An exposed β-strand flanked by arginine and lysine poses a mixed chemical problem: a partner must satisfy backbone hydrogen bonds, cover nonpolar side chains and accommodate positive charge. Here that surface belongs to the ribonuclease P protein component from Actinomycetes.

Target sequence: MLPRVHRMRDGEVFRQAIRRGGKGVQPDLVVHVGGPVEPADVTSVGFVVSKKVGPAHDRNLVKRRLRHLMRERIDAVPAGSRVVIRALPGSARRPAAQLAPQLDQALHTASSRVRR

Starting minibinder: DEDDEEVEIEIKLPKKKKLKPVKKKFKYDGIKVEAELEGNTAYIFAEPEEDGVSELFIIKLPAGAEYVRIRANSKLEAEIIATALRLVLAANQ

This is the structural model for those sequences.
């Protein structure tokens, strides 16, 4: 069993949202929503787009699309939430219009399961 | 309580009820930052120049308040958010 510090080099926000939050799974993305436990002044959204999604230009395009879509949907999560959006490999082949309903459903599912 | 300890910052708000839209870009410690003020909401997008997680911070500024108090998850995050907010709010003095 490794100490927590050694496991938390990167992605502490990601791990906390995964471990304590609600999860919504869709064909091309996974959303985790961690509930706020402190003053709700900042909502943060992490975008995890691994090399499995594609070359750098595809990954940047996916990040831009998800960033834009999430700005329009910030009210779908409680203020002060920690959101992690993980792009799955198929996401690079989806325009924003096809990712939008997946994001809506994943946010709804993940948010409805936040409880702590 | 190392370098990942939460940091609290206070940012002074302009006394105006209506804030002008503002966009600013800067770099901080190898991170490209785009900050935008639209209405009373600030959007701060931080993207590492190297591999890493991109983050979007959304901050709804309280109407009529003199300050906004922000908890950041690290000193780096706090410095990015504070710098970005000060930049976009300066245009509204």
């Amino acid at each position: 069993m490794l100490p927590r510090v050694h496991r938390m080099r990167d992605g502490e926000v990601f791990r906390q949202a995964i471990r304590r939050g609600g999860k919504g799974v869709q064909p091309d993305l996974v959303v985790h929503v961690g509930g706020p436990v402190e003053p709700a002044d900042v909502t943060s959204v992490g975008f995890v787009v691994s090399k499995k999604v594609g070359p750098a230009h595809d990954r940047n395009l996916v990040k831009r699309r998800l960033r834009h879509l999430m700005r329009e949907r910030i009210d779908a999560v409680p203020a002060g939430s920690r959101v992690v959006i993980r792009a799955l490999p198929g996401s690079a082949r989806r325009p924003a219009a096809q990712l939008a309903p997946q994001l809506d459903q994943a946010l709804h599912t993940a948010s409805s399961r936040v409880r702590r | 309580d190392e370098d990942d300890e939460e940091v609290e910052i206070e940012i002074k708000l302009p006394k105006k009820k209506k804030l002008k839209p503002v966009k600013k870009k800067f770099k901080y410690d190898g991170i490209k930052v785009e900050a935008e003020l639209e209405g009373n909401t600030a959007y701060i997008f931080a993207e590492p120049e190297e591999d890493g997680v991109s983050e979007l911070f959304i901050i709804k500024l309280p109407a009529g308040a003199e300050y906004v108090r922000i908890r950041a998850n690290s000193k780096l995050e706090a410095e990015i958010i504070a710098t970005a907010l000060r930049l976009v709010l300066a245009a509204n003095q």

All structures and binding effects here are computed, and would need confirming by experiment.

The binder's fifth strand pairs with the target's strand from Thr43 to Phe47, while binder glutamates face basic residues on a neighboring helix. Each candidate is built on the best design so far, called the baseline, and compared with it.

## Candidate 1: I70W

Bottom line on I70W: much poorer predicted binding. The binder's Ile70, in the sixth strand, rests against target Val42. The bulky indole may not fit there, though the variant yields no reliable pose to check.

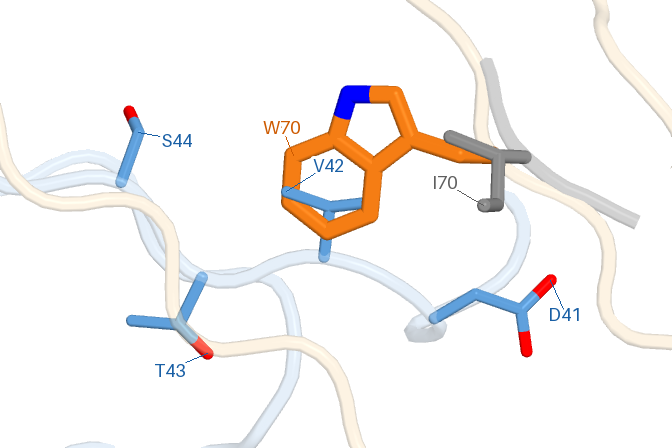
I70W overlaid on the baseline pose near target Val42, with the old side chain gray, the new one orange and target residues blue. These views use one predicted model apiece and draw its polar contacts as dashes; a bond that most other predictions lack is treated as absent in the text.

## Candidate 2: Y43R+F57L+R69L

The Y43R+F57L+R69L variant is predicted to bind worse. Replacing the binder's Tyr43 with arginine puts positive charge beside target Arg71, a plausible but unisolated cause. Binder Leu57 still covers target Val42 and Ser44, and position 69 stays peripheral. The pose shifts, and losses include binder Glu38's salt bridge to target Arg71.

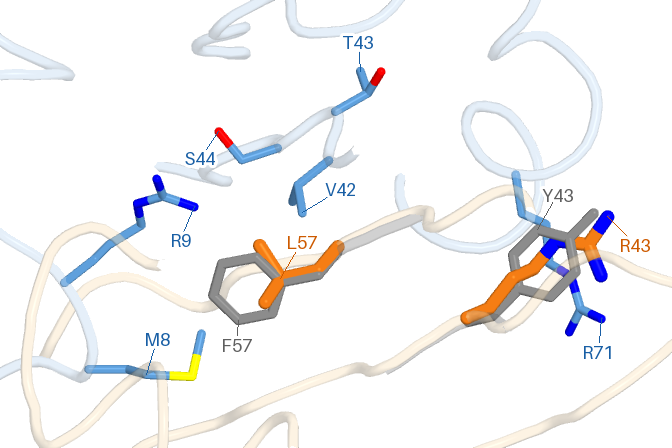
F57L and Y43R with target Val42, Ser44 and Arg71.

## Candidate 3: N73K

If the binder takes on N73K, its engagement with the target will likely be enhanced. This loop position grazes target Val13 and Arg82 as asparagine, and Val37 and Arg82 as lysine. A longer side chain may suit the spot, but such faint contacts hardly explain the gain. N73K joins the baseline.

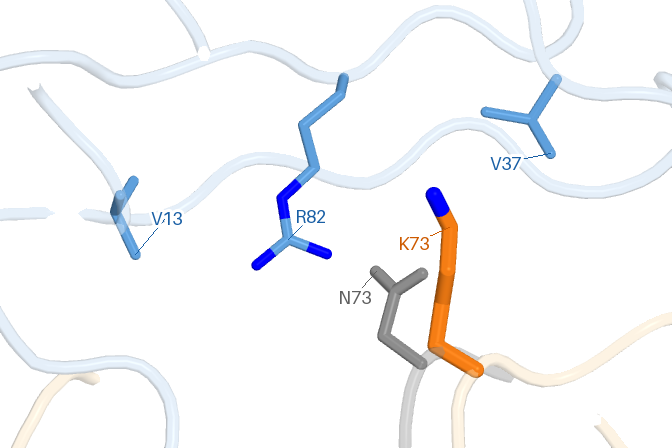
N73K with target Val13, Val37 and Arg82.

## Candidate 4: Y43F

Predicted binding with Y43F holds. Either ring, on the binder's fourth strand, lies against target Arg71, suggesting that the hydroxyl adds little. The baseline keeps tyrosine.

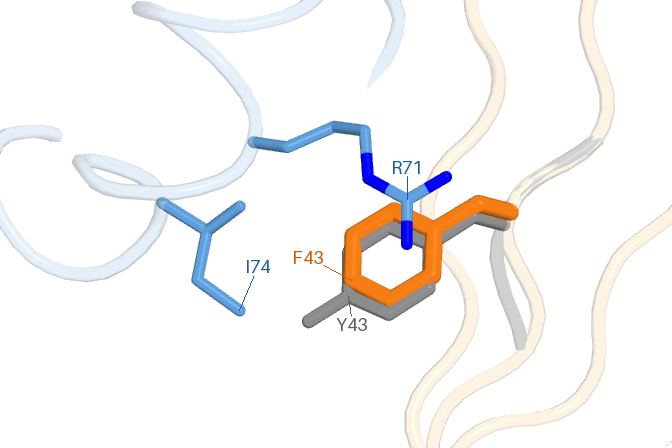
Y43F with target Arg71 and Ile74.

## Candidate 5: E34K

It seems that E34K, placed in the baseline, is inconsequential for predicted binding. In the binder's third strand, a salt bridge to target Arg67 gives way to neighboring like charges. Perhaps the flexible lysine and surrounding water soften the repulsion. Glu34 stays.

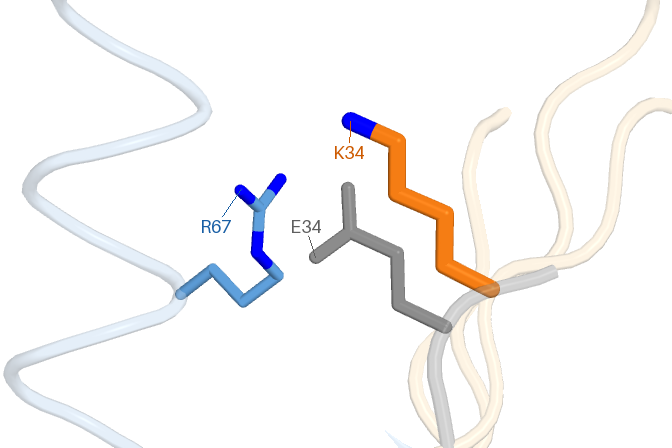
E34K with target Arg67.

## Candidate 6: E36W+V53G+R69E

Bottom line on E36W+V53G+R69E: far weaker computed binding. Tryptophan cannot reproduce binder Glu36's salt bridge to target Arg71, and glycine removes the side chain with which binder Val53 meets target Asp10 and Gly46. Position 69 turns acidic near target Asp41. No dependable pose emerges, and the blame cannot be divided.

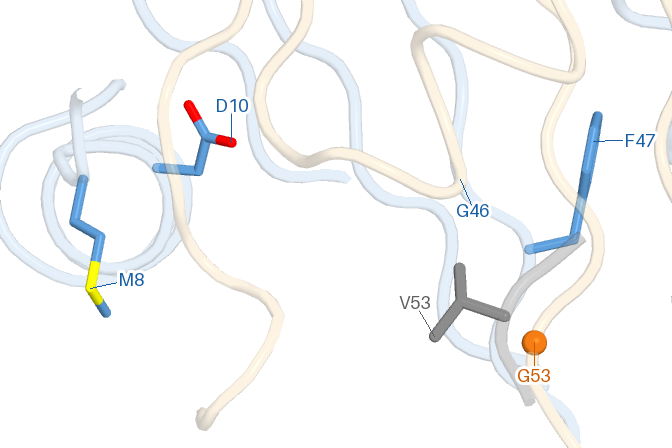
V53G with target Asp10 and Gly46.

## Candidate 7: I59M

The I59M variant is expected to bind about as well. Both side chains reach from the binder's pairing strand to target Val42, so this nonpolar contact appears tolerant of shape. Binder Arg71 loses contact with target Pro39, and the baseline is unchanged.

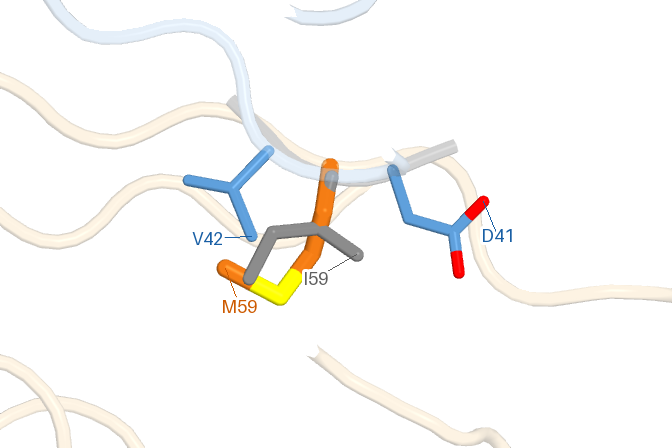
I59M with target Asp41 and Val42.

## Candidate 8: E34W+E47L+I80K

If the binder takes on E34W+E47L+I80K, its engagement will likely be severely impaired. Binder Glu34 and Glu47 can no longer pair with target Arg67 and Lys63, and no trustworthy pose results. Since E34K is tolerated, losing the Arg67 bridge seems an insufficient explanation. Helical Ile80 has no steady target contact, but a charge there could disturb the binder's fold.

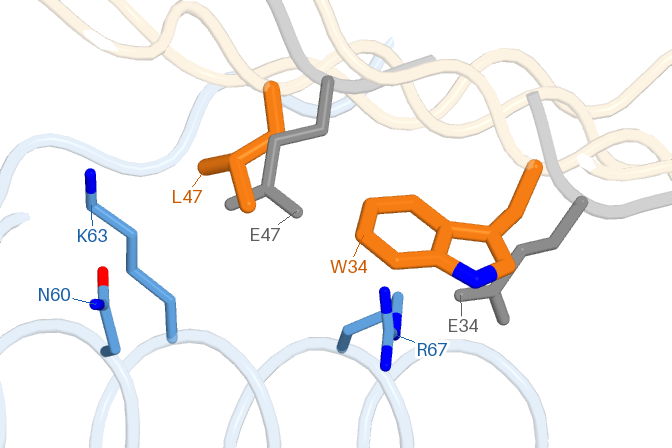
E47L and E34W with target Lys63 and Arg67.

## Candidate 9: V53E+K73N+A84G

Predicted binding with V53E+K73N+A84G worsens sharply, leaving the pose uncertain. Binder position 53 becomes acidic beside target Asp10, position 73 reverts to the less favored asparagine, and glycine may loosen the binder's helix away from the interface. Any of these could contribute.

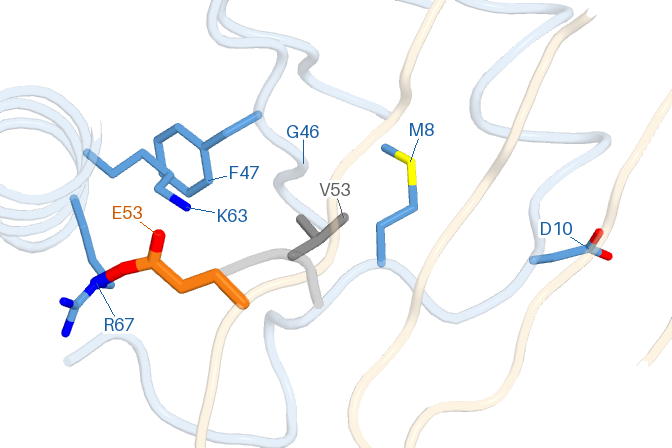
V53E with target Asp10, Gly46 and Phe47.

## Candidate 10: V22A+K73M

It seems that V22A+K73M makes little difference to predicted binding. Binder position 22 has no lasting target contact, while Met73 settles against target Val13 and Val37. Methionine standing in for lysine suggests that length matters more than charge here. Neither mutation is kept.

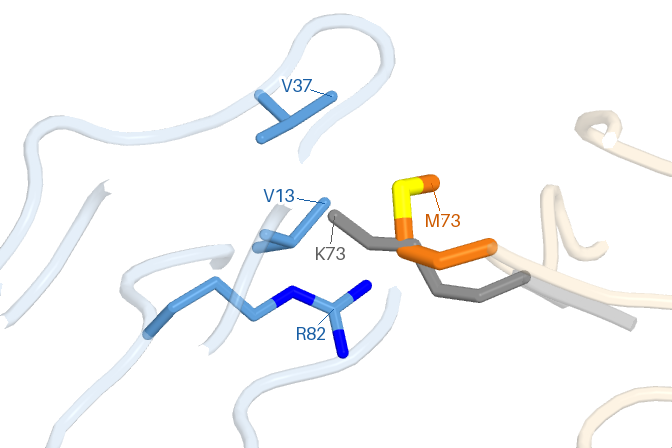
K73M with target Val13, Val37 and Arg82.

## Candidate 11: E8N+F45L+K60E

Bottom line on E8N+F45L+K60E: poorer modelled binding. Binder Leu45 still meets target Arg67 but, unlike phenylalanine, misses target Phe47. Reversing binder Lys60's charge breaks its salt bridge to target Asp75, while position 8 stays off the interface. Binder Leu56 also loses target Phe47, and new contacts around target Arg7 to Arg9 apparently fail to compensate.

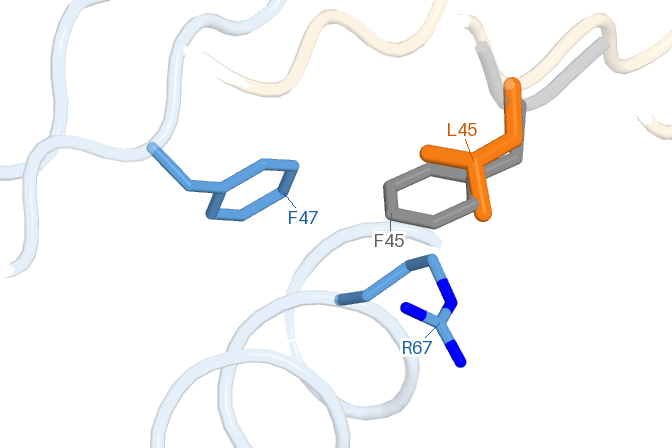
F45L with target Phe47 and Arg67.

## Candidate 12: L56I

The L56I variant is predicted to bind worse. This residue in the binder's pairing strand keeps its backbone hydrogen bond to target Val45 and its contact with Phe47, but its side chain now leans on Val45 instead of target Arg71. Branching closer to the backbone probably fits less well. Leucine stays.

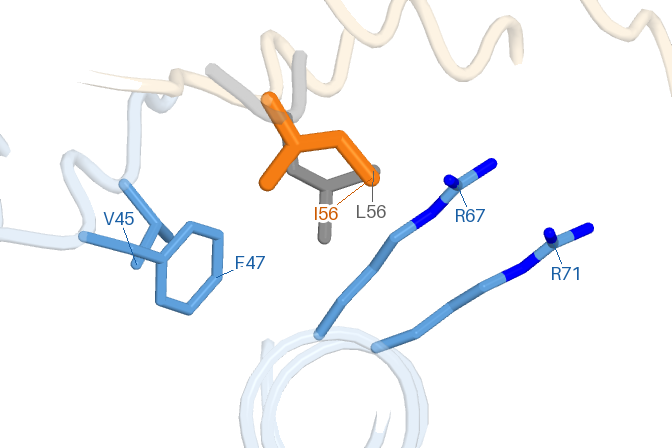
L56I with target Val45, Phe47 and Arg71.

## Candidate 13: R71L

If the binder takes on R71L, its engagement will likely be preserved. Leucine in the sixth strand contacts target Pro39 just as arginine does, suggesting that hydrocarbon is enough. The baseline retains arginine.

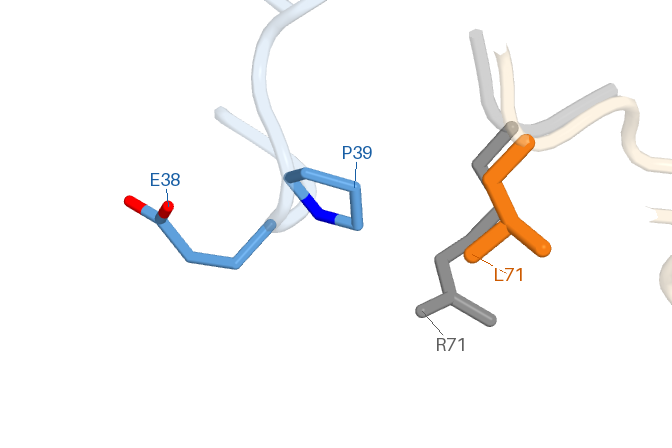
R71L with target Glu38 and Pro39.

## Candidate 14: D29K+G52E+L76Y

Predicted binding with D29K+G52E+L76Y improves. The binder's new loop residue Glu52 brushes target Phe47 and Val49, while Lys29 and Tyr76 lose their predecessors' faint contacts with target Leu2 and Val5. Binder Ile81 gains target Val42, though binder Val53 loses target Gly46. The contacts single out no cause, and all three mutations enter the baseline.

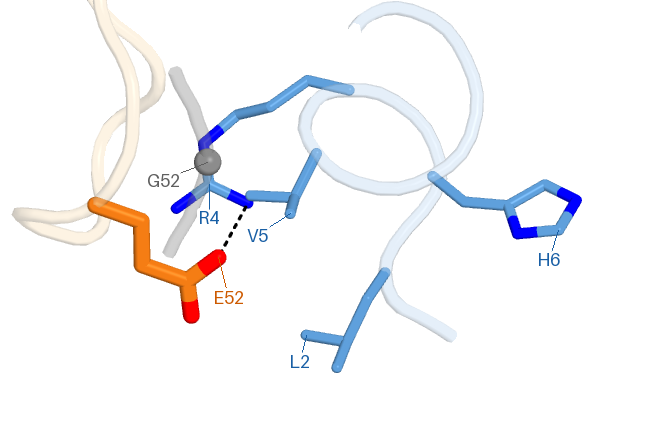
G52E with target Leu2, Arg4, Val5 and His6.

## Candidate 15: P48E+E50W+E52Y

It seems that P48E+E50W+E52Y is highly unfavorable to predicted binding. Large rings replace binder loop glutamates that lightly touch target Leu2, Phe47 and Val49. Binder Pro48 has no steady target contact but may shape the approach to that loop. Crowding, lost charge or altered geometry could be responsible; no credible pose is available to decide.

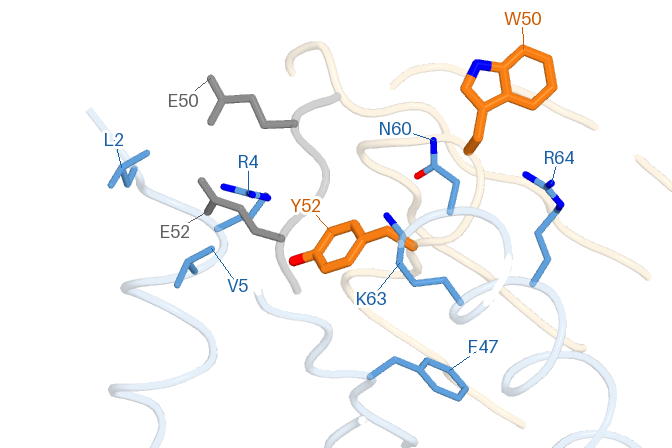
E52Y and E50W overlaid on the baseline pose near target Leu2, Arg4 and Phe47.

## Candidate 16: E55Q

Bottom line on E55Q: predicted binding essentially unaffected. This residue in the binder's pairing strand trades contact with target Ser44 for Met8, so its charge appears dispensable. The mutation is not adopted.

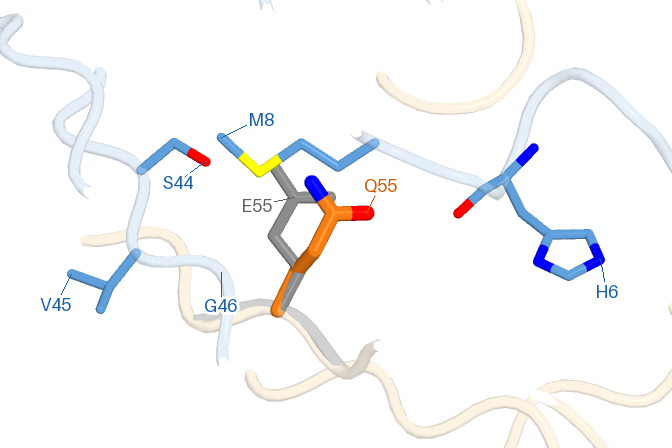
E55Q with target Met8 and Ser44.

## Candidate 17: F45Q+I58N

The F45Q+I58N variant is expected to bind far worse. Binder Gln45 keeps target Arg67 but loses Phe47. Binder Asn58 retains the backbone hydrogen bond to target Thr43 and the contact with Ile74, yet no longer nestles against Thr43. As in candidate 11, binder Leu56 loses target Phe47 and binder Glu34 loses its salt bridge. Polar amides probably cover this nonpolar patch poorly.

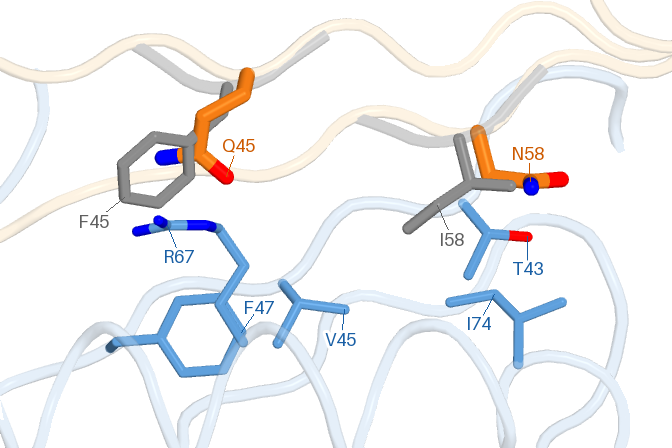
I58N and F45Q with target Thr43, Phe47, Arg67 and Ile74.

## Candidate 18: Y43F+V68K

If the binder takes on Y43F+V68K, its engagement will likely be enhanced. Binder Phe43 now contacts target Ile74 as well as Arg71. Binder position 68, previously without steady contact, brings a lysine to the fringe of acidic target Asp41, and binder Arg71 gains a hydrogen bond to Asp41 involving the backbone. Y43F alone is neutral on an earlier baseline, which hints at V68K or the combination without isolating either. Both are kept.

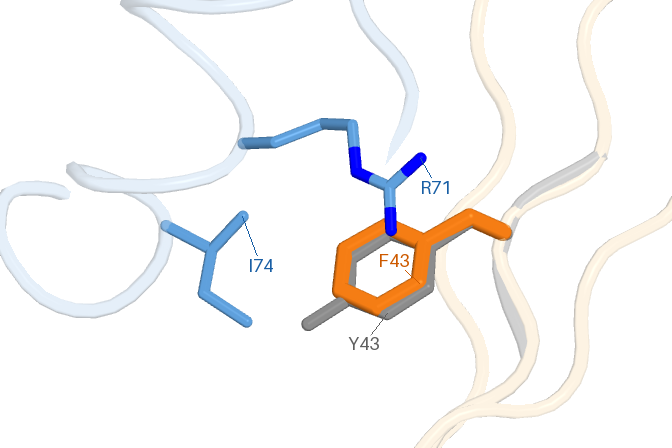
Y43F with target Arg71 and Ile74.

## What the target wants

Candidate 18 is the best design overall. It carries D29K+Y43F+G52E+V68K+N73K+L76Y and is predicted to bind far better than the start.

Final sequence: DEDDEEVEIEIKLPKKKKLKPVKKKFKYKGIKVEAELEGNTAFIFAEPEEDEVSELFIIKLPAGAEYKRIRAKSKYEAEIIATALRLVLAANQ

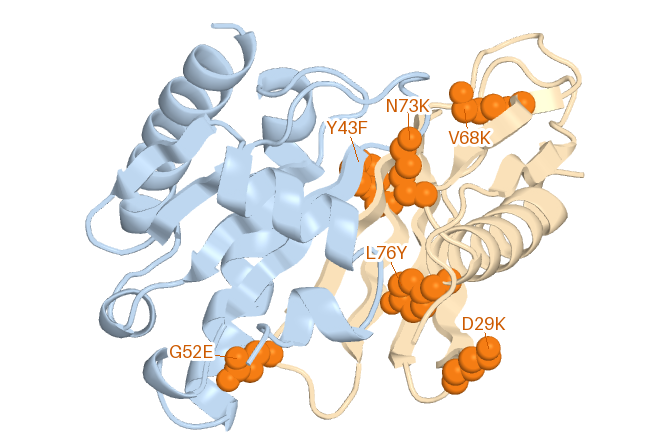
The final complex, with the target pale blue, the binder pale orange and side chains that differ from the start as orange spheres.

The predictions favor a paired strand, with binder Ser54, Leu56 and Ile58 making backbone hydrogen bonds to target Phe47, Val45 and Thr43; in the final model, binder Glu52 extends this to target Val49. Around that strand they favor nonpolar cover from the binder: leucine over isoleucine at 56, isoleucine at 58, phenylalanine at 45 against target Phe47, and an aromatic ring at 43 against target Arg71. Binder Phe57, Ile59 and Ile81 gather at target Val42, and a long side chain suits binder position 73.

The favored design also matches charges, setting binder Glu36 and Glu38 against target Arg71, Glu47 against target Lys63, and Lys60 against target Asp75. None of these is tested alone, and the bridge that is, from binder Glu34, proves dispensable.

On the binder, the predictions argue against tryptophan at 70 and isoleucine at 56. More tentatively, because the mutations come in groups, they disfavor polar residues at 45 and 58, positive charge at 43, glycine or glutamate at 53, and bulky rings at 50 and 52.